Scientist: The target is a PHP domain-containing protein from Acidobacteriota.

Target sequence: MLVDLHVHTVFSGDAVMAPEELIARAEAMELGGIAVTEHDSYAASEATAALAEGSDLIVFRGIEVATDMGHLLVFGLEDDDWRTLQNPVTGVVPARSLVPYVLDRAGVVIAAHPFKSTSPSLGERVLSLSGVNIVEGFNGRCFSDENVRACQLAQAHGLRIVGGSGAHLVSEVGRCVTEFEERIETLSELVAALKAGRFRGRYYGRLAEW

Starting minibinder: MIEAYLAIDPEGEPIVQLIREDDTDFWFRIEGDSIILIGTVGSPSTDDEQEALEKVLEFLKENGFDFDDYEDVEIRRN

In silico complex, binder last:
């Protein structure tokens, strides 16, 4: 099953893609699923998930959380109570507080695009985060050498590799995907599959479209 | 077995990723008539790199990219 684990819509504020456009593009790309991971909000993906109820496309809801160490993808939370972890002086979410918070709630945390030069990224510091065993080694908005570096780090240290487009534009949807060995239909099944490690990240697309 | 996947980087250049069963991956960027080995995962030999290049050329031909002659294809390393 092919899933784009990292997409944004207009509800992220910096993306220009309407939810309807995202769903239509994901269907045209023949994706099995997408994960809507709006910036710093679980609630922001509700409208997009509701629009997909009549589709064969499975929509998962996650979060791309900005932390003091870079961006993290979070799955398994169903509210925004994690925002209480913000440092009251700086307004910043500490990654070392967020990871155990998510794990205690049976969730999973992924290091988003760890070597992306144009966004806050963990880099090698992902190795210092206990409980983060997955990196986004394939991000559709990363340069190819940034993705190579993430994959090399993951292989050298036994980390698992996912793929997501990071899409902010409709044309970016599905550039990178995670290929799961099994069919995934629910958020709890997605979290279980991410913990089990029976998947790989990769590029996805055709020359004629690019 | 070798699997090949096509992509476009943010600069609009075609990328081919080759994945082998021995956990050796090859990443090639296509720039006109040149094929650039931009990175590897694992520890491939020179023979492994040559086999990977031959598979890239076959894959690109199957996907509508045509080289006049294999001898005209320049292979570069980053």
């Amino acid at each position: 099953m092919l899933v784009d684990l990292h997409v944004h819509t207009v509800f992220s504020g910096d993306a220009v893609m309407a939810p309807e456009e995202l769903i239509a593009r994901a269907e045209a790309m023949e994706l099995g699923g997408i994960a809507v991971t709006e910036h710093d909000s679980y609630a922001a993906s509700e409208a997009t998930a509701a629009l997909a109820e009549g589709s064969d496309l499975i929509v998962f809801r996650g979060i791309e959380v900005a932390t003091d160490m870079g961006h993290l993808l979070v799955f398994g939370l169903e509210d925004d109570d994690w925002r209480t972890l913000q440092n009251p002086v700086t307004g910043v979410v500490p990654a070392r507080s967020l990871v155990p918070y998510v794990l205690d709630r049976a969730g999973v945390v992924i290091a988003a695009h760890p070597f992306k030069s144009t966004s806050p990224s963990l880099g090698e510091r992902v190795l210092s985060l206990s409980g983060v065993n997955i990196v986004e080694g394939f991000n559709g908005r990363c340069f190819s050498d940034e993705n190579v570096r993430a994959c090399q780090l993951a292989q050298a240290h036994g980390l698992r590799i996912v793929g997501g487009s990071g899409a902010h534009l409709v044309s970016e949807v599905g550039r990178c995907v995670t290929e799961f060995e099994e069919r995934i239909e629910t958020l709890s099944e997605l979290v279980a599959a991410l913990k089990a490690g029976r998947f790989r990240g990769r590029y996805y697309g055709r020359l004629a479209e690019w | 077995m070798i699997e090949a996947y096509l992509a476009i980087d943010p600069e609009g250049e075609p990328i081919v990723q080759l994945i082998r069963e021995d956990d050796t991956d090859f990443w090639f960027r296509i720039e006109g008539d040149s094929i650039i080995l931009i990175g590897t995962v694992g520890s491939p030999s020179t023979d492994d790199e040559q086999e990977a290049l031959e598979k890239v050329l076959e894959f690109l031909k199957e996907n509508g990219f045509d080289f006049d002659d294999y001898e005209d294809v320049e292979i570069r390393r980053n």

All structures and effects on binding here are computer predictions, not laboratory measurements.

The first trial makes I15F and Q17E on the binder's second strand. I15 touches target S144 and Y203, and Q17 touches target F138 and Y203. What happens?

Colleague: The modelled interaction is essentially unchanged, so the starting sequence remains the working design. Both new side chains keep the same partners, apparently gaining nothing from the ring or the charge.

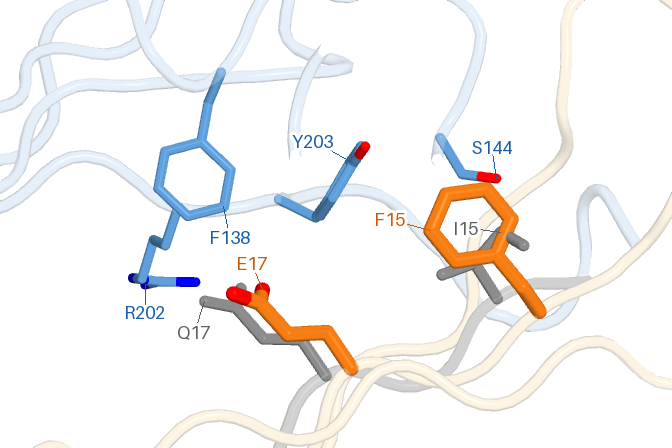
I15F and Q17E near target F138, S144, R202 and Y203, with old side chains gray, new ones orange and target residues blue. In every panel, a dashed line is a polar contact in that particular model; the description keeps to bonds found in a majority of the models.

Scientist: Next are E11Q, in a binder loop against target F143, and I19L, on the second strand, grazing target R200.

Colleague: They perform about the same in silico and aren't kept. Q11 still meets F143, suggesting that contact needs no charge, and L19 rests more fully against R200.

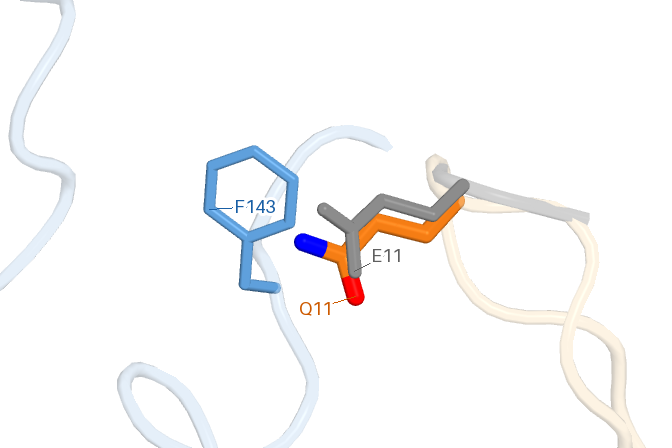
E11Q beside target F143.

Scientist: What about I8W and V41Y? Binder I8, on the first strand, touches target W210, while V41, on the fourth, meets target C151 and Q155.

Colleague: No real change is expected, and neither is adopted. The binder shifts: W8 has no lasting contact, and Y41 trades C151 for target I161. Binder E3 and Y5 lose their polar bonds to target R200, while Q17 hydrogen-bonds to the target's Y203 backbone. Gains and losses may cancel.

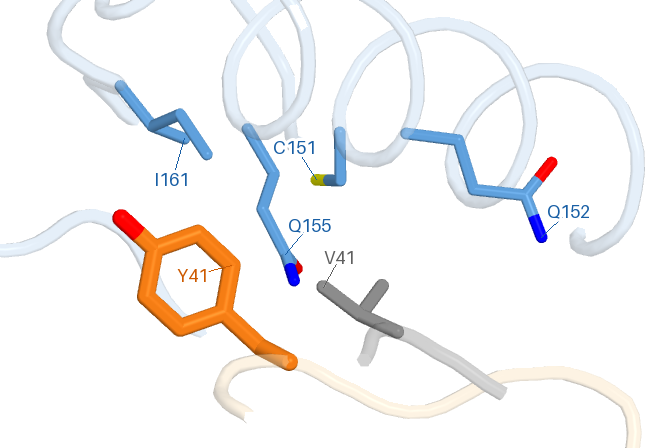
V41Y with target C151, Q152, Q155 and I161.

Scientist: And D23S with L60F? Binder D23, on the third strand, brushes target Q155; L60, in the helix, has no consistent partner.

Colleague: Predicted binding stays level, so we keep the working design. S23 makes no stable contact, and F60 reaches target W210 without evident benefit.

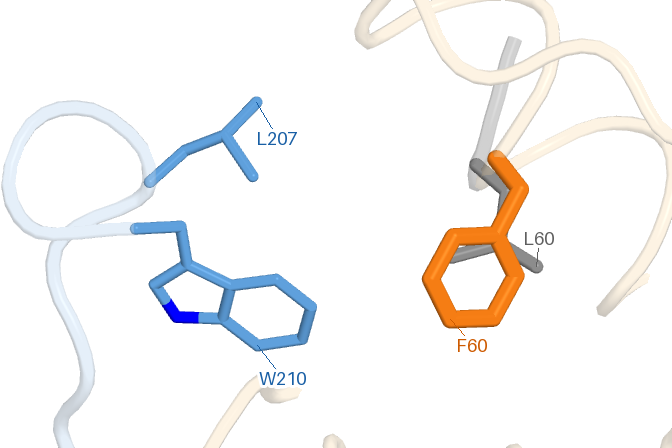
L60F near target L207 and W210.

Scientist: Take P10R and I38L. The binder's loop proline lies against target R141, C142 and F143, and fourth-strand I38 touches target S144.

Colleague: The pair is expected to hurt and is dropped. No reliable complex emerges, so the new contacts are unknown. Arginine might be repelled by R141, or the loop might need proline's rigidity, but I38L could also contribute.

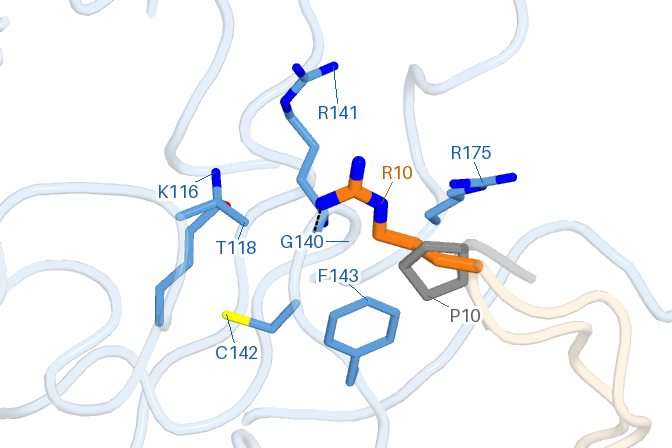
P10R with target K116, T118, G140, R141, C142, F143 and R175.

Scientist: Now I15T and Q17K, at the binder positions that share target Y203 and touch S144 and F138, respectively?

Colleague: This variant underperforms in silico, with an uncertain placement, and is set aside. Threonine reduces the nonpolar surface, and lysine brings positive charge near target R202. Either might be responsible.

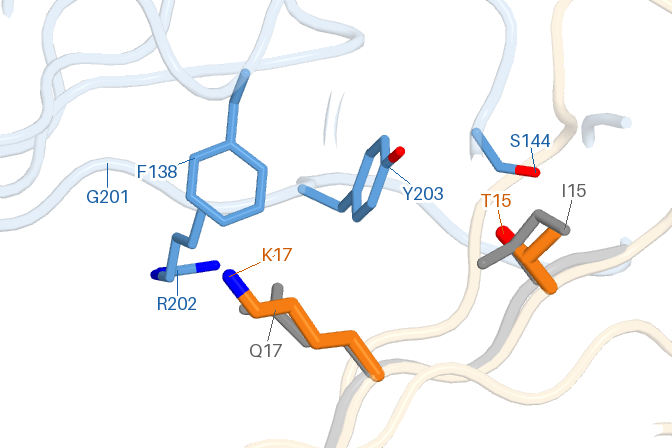
I15T and Q17K, overlaid on the earlier pose, with target F138, S144, G201, R202 and Y203.

Scientist: On the binder's first strand, E3 forms a salt bridge with target R200. Y5 hydrogen-bonds to that arginine and touches target R202 and Y203. What do E3K and Y5R do?

Colleague: They're expected to make a weaker binder, so they go. The pose is too doubtful to read, but adding positive charges beside target arginines plausibly turns attraction into repulsion.

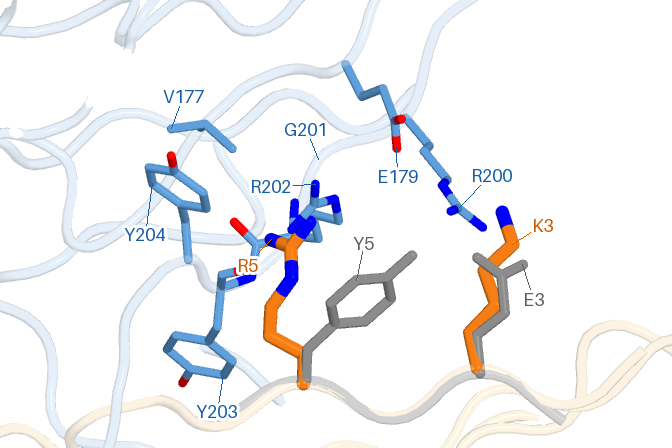
E3K and Y5R, overlaid on the earlier pose, with target V177, E179 and R200 through Y204.

Scientist: How about L60I alone, where the binder's helical leucine has no regular target contact?

Colleague: It's expected to be neutral and isn't retained. Isoleucine stays out of contact too, so the interface probably sees little difference.

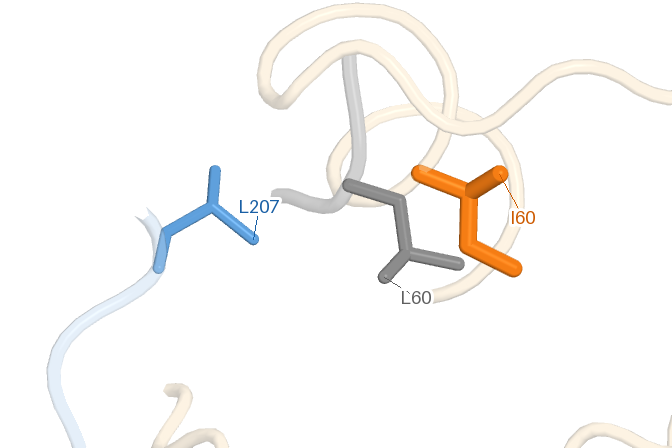
L60I near target L207.

Scientist: Then come I15V and D23E. Binder I15 sits against target S144 and Y203, and D23 just reaches target Q155.

Colleague: The modelled interaction gets stronger, and both enter the working design. V15 keeps the same partners, E23 has no persistent contact, and binder R29 gains a salt bridge with target D145. The smaller valine might let the surfaces settle together, but neither mutation can be credited alone.

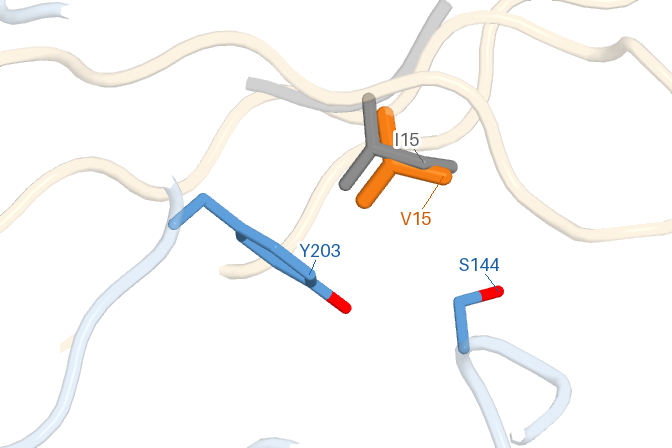
I15V with target S144 and Y203.

Scientist: What of Y5W? In this working design, binder Y5 hydrogen-bonds to target R200 and touches R202, G205 and R206.

Colleague: It's expected to hurt, so tyrosine stays. The variant has no dependable binding arrangement. Perhaps tryptophan's double ring is too bulky for this site.

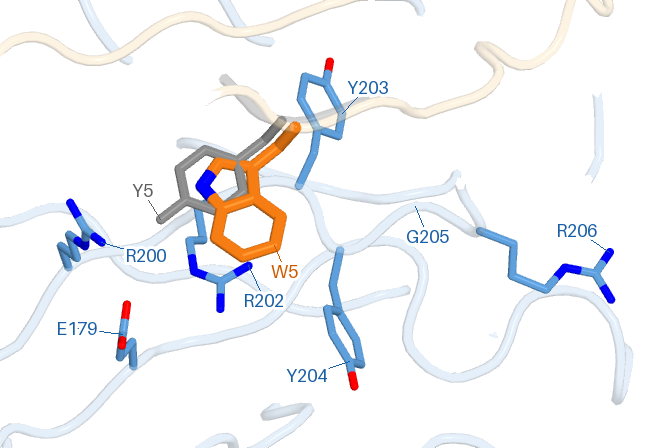
Y5W with target E179, R200 and R202 through R206.

Scientist: And V41L? That binder valine faces C151, Q152 and Q155 on a target helix.

Colleague: It outperforms the working design in silico and is carried forward. Leucine meets the same residues, so the contacts alone don't explain it. Its longer nonpolar side chain may fit the helix surface more closely.

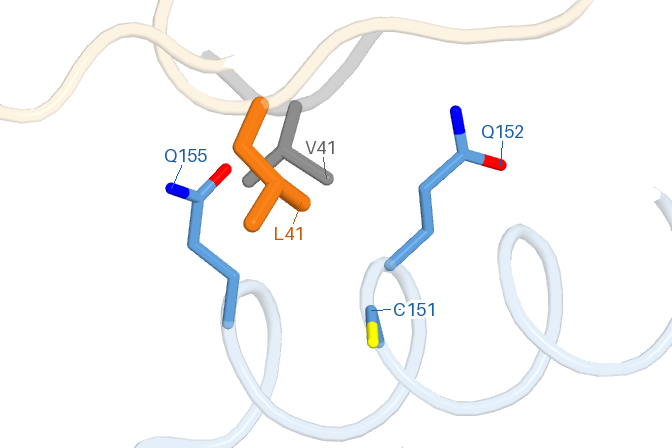
V41L against target C151, Q152 and Q155.

Scientist: Next, Y5F and L6H. Binder Y5 hydrogen-bonds to target R200 and touches R202 and Y203, while L6 makes a backbone-to-backbone hydrogen bond with target G205.

Colleague: This is expected to be a stronger binder and becomes the working design. F5 gives up the hydrogen bond but lies against all those partners. H6 keeps the backbone bond, contacts target G205, R206, L207 and W210, and hydrogen-bonds to W210. Binder P14 and V16 also gain W210, as I2 and A4 lose it. Histidine's polar ring may help seat that tryptophan, though its effect can't be separated from F5's.

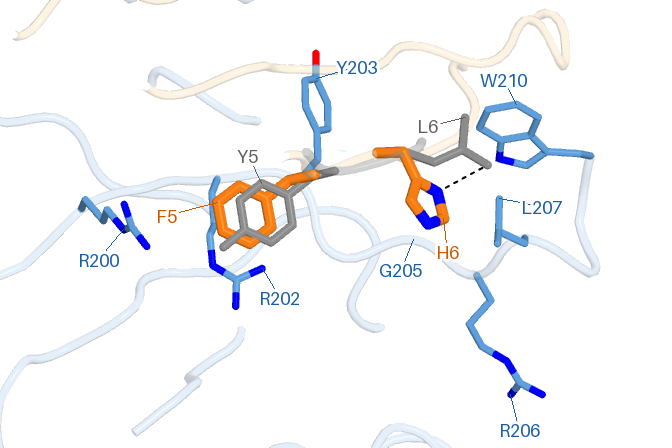
Y5F and L6H with target R200, R202, Y203, G205, R206, L207 and W210.

Scientist: What about E23K with L60A? Binder E23 skims target Q155, and L60 now touches target W210.

Colleague: The modelled interaction gets much weaker, and both are rejected. K23 remains marginal, A60 falls short of W210, and binder H6 loses target R206. Lost nonpolar packing is a likely cause, although the charge reversal could matter too.

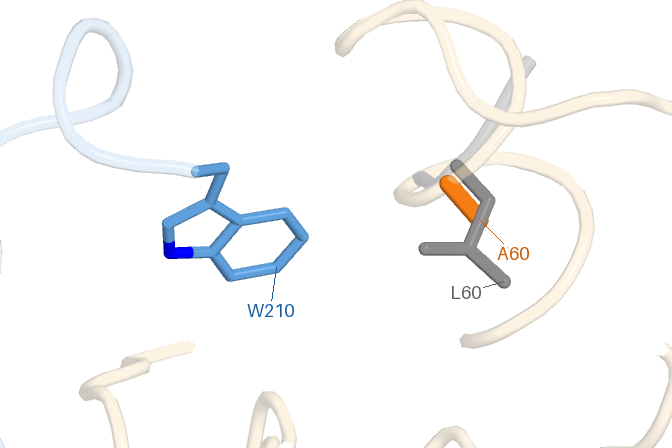
L60A beside target W210.

Scientist: Consider P10F and Q17L. Binder P10 meets target R141, C142 and F143; Q17 meets target F138 and Y203.

Colleague: They underperform in silico and aren't kept. The binder moves, with F10 only grazing F143 and L17 out of steady contact. Binder E3 switches its salt bridge from target R200 to R202. Extra hydrophobicity seems no substitute for fit.

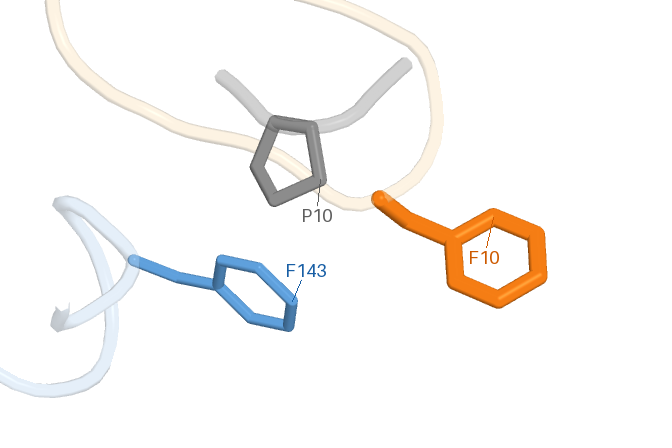
P10F near target F143, with the old binder overlaid on the new pose.

Scientist: And P14A, where the proline on the binder's second strand rests against target W210?

Colleague: That's expected to hurt, so proline stays. A14 loses W210, as does binder F59. The proline ring probably helps form a nonpolar cradle for the tryptophan.

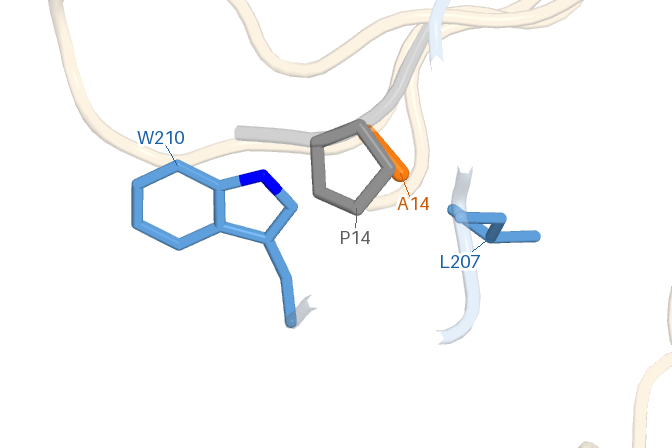
P14A near target L207 and W210.

Scientist: Now H6P with E11Q. Binder H6 hydrogen-bonds to target G205 and W210 and also touches R206 and L207. E11 touches target F143.

Colleague: The variant is expected to be a far weaker binder and is discarded. P6 still touches L207 and W210 but loses both hydrogen bonds, while Q11 adds bonds to target S144 and the C142 backbone. E11Q appeared in a neutral pair earlier, so suspicion falls on proline, which has no backbone NH to donate and suits strand pairing poorly.

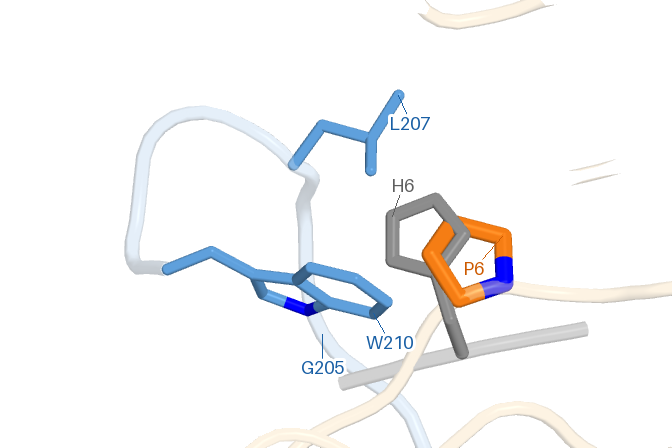
H6P with target G205, L207 and W210, with the old binder overlaid on the new pose.

Scientist: What happens with L41V and L60K? Binder L41 covers target C151, Q152 and Q155, and L60 contacts target W210.

Colleague: The modelled interaction weakens sharply, so both leucines stay. V41 retains only Q155, binder G42 loses its backbone hydrogen bond to that residue, and K60 leaves W210. Undoing the favorable V41L probably costs something, and a charged lysine may disrupt the tryptophan's nonpolar surroundings.

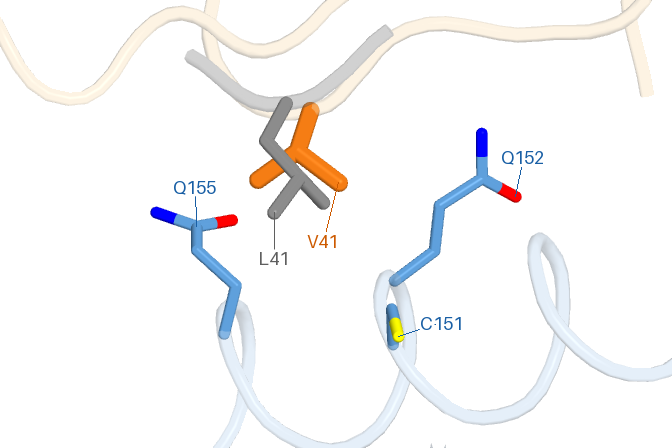
L41V with target C151, Q152 and Q155.

Scientist: Which design comes out best overall?

Colleague: The one carrying Y5F, L6H, I15V, D23E and V41L. It far outperforms the start in silico, with a confidently predicted interface.

Final sequence: MIEAFHAIDPEGEPVVQLIREDETDFWFRIEGDSIILIGTLGSPSTDDEQEALEKVLEFLKENGFDFDDYEDVEIRRN

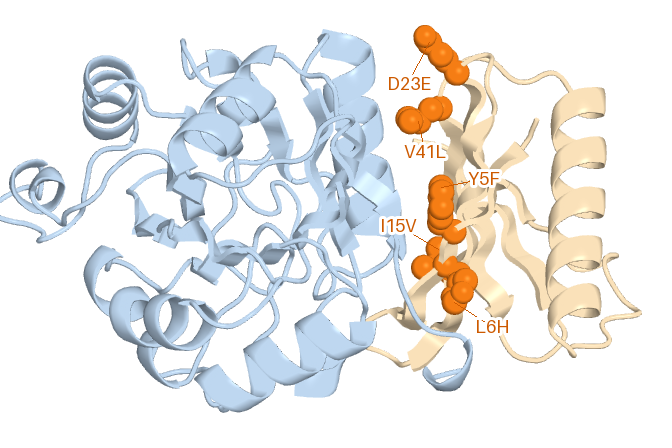
The final complex, with the target pale blue, the binder pale orange and side chains that differ from the start as orange spheres.

Scientist: So what does this target want from a binder?

Colleague: The predictions favor surrounding target W210 with the binder's nonpolar I8, P14, V16, F59, L60 and F65. Beside them, H6 hydrogen-bonds to that tryptophan and to the target's G205 backbone.

At target R200, they favor acidic binder E3 and a single aromatic ring at position 5. Target Y203 is covered by binder F5, A7, compact V15, Q17 and W27. Binder P10 fits the target loop from R141 to F143, and leucine at binder position 41 suits the helix around target C151, with binder T40 and G42 supplying backbone hydrogen bonds.

They argue against tryptophan at binder position 5 and alanine at 14. Less certainly, since these came in pairs, avoid positive charges facing the target's arginines, proline at binder position 6, bulky replacements for P10, and small or charged residues at 60.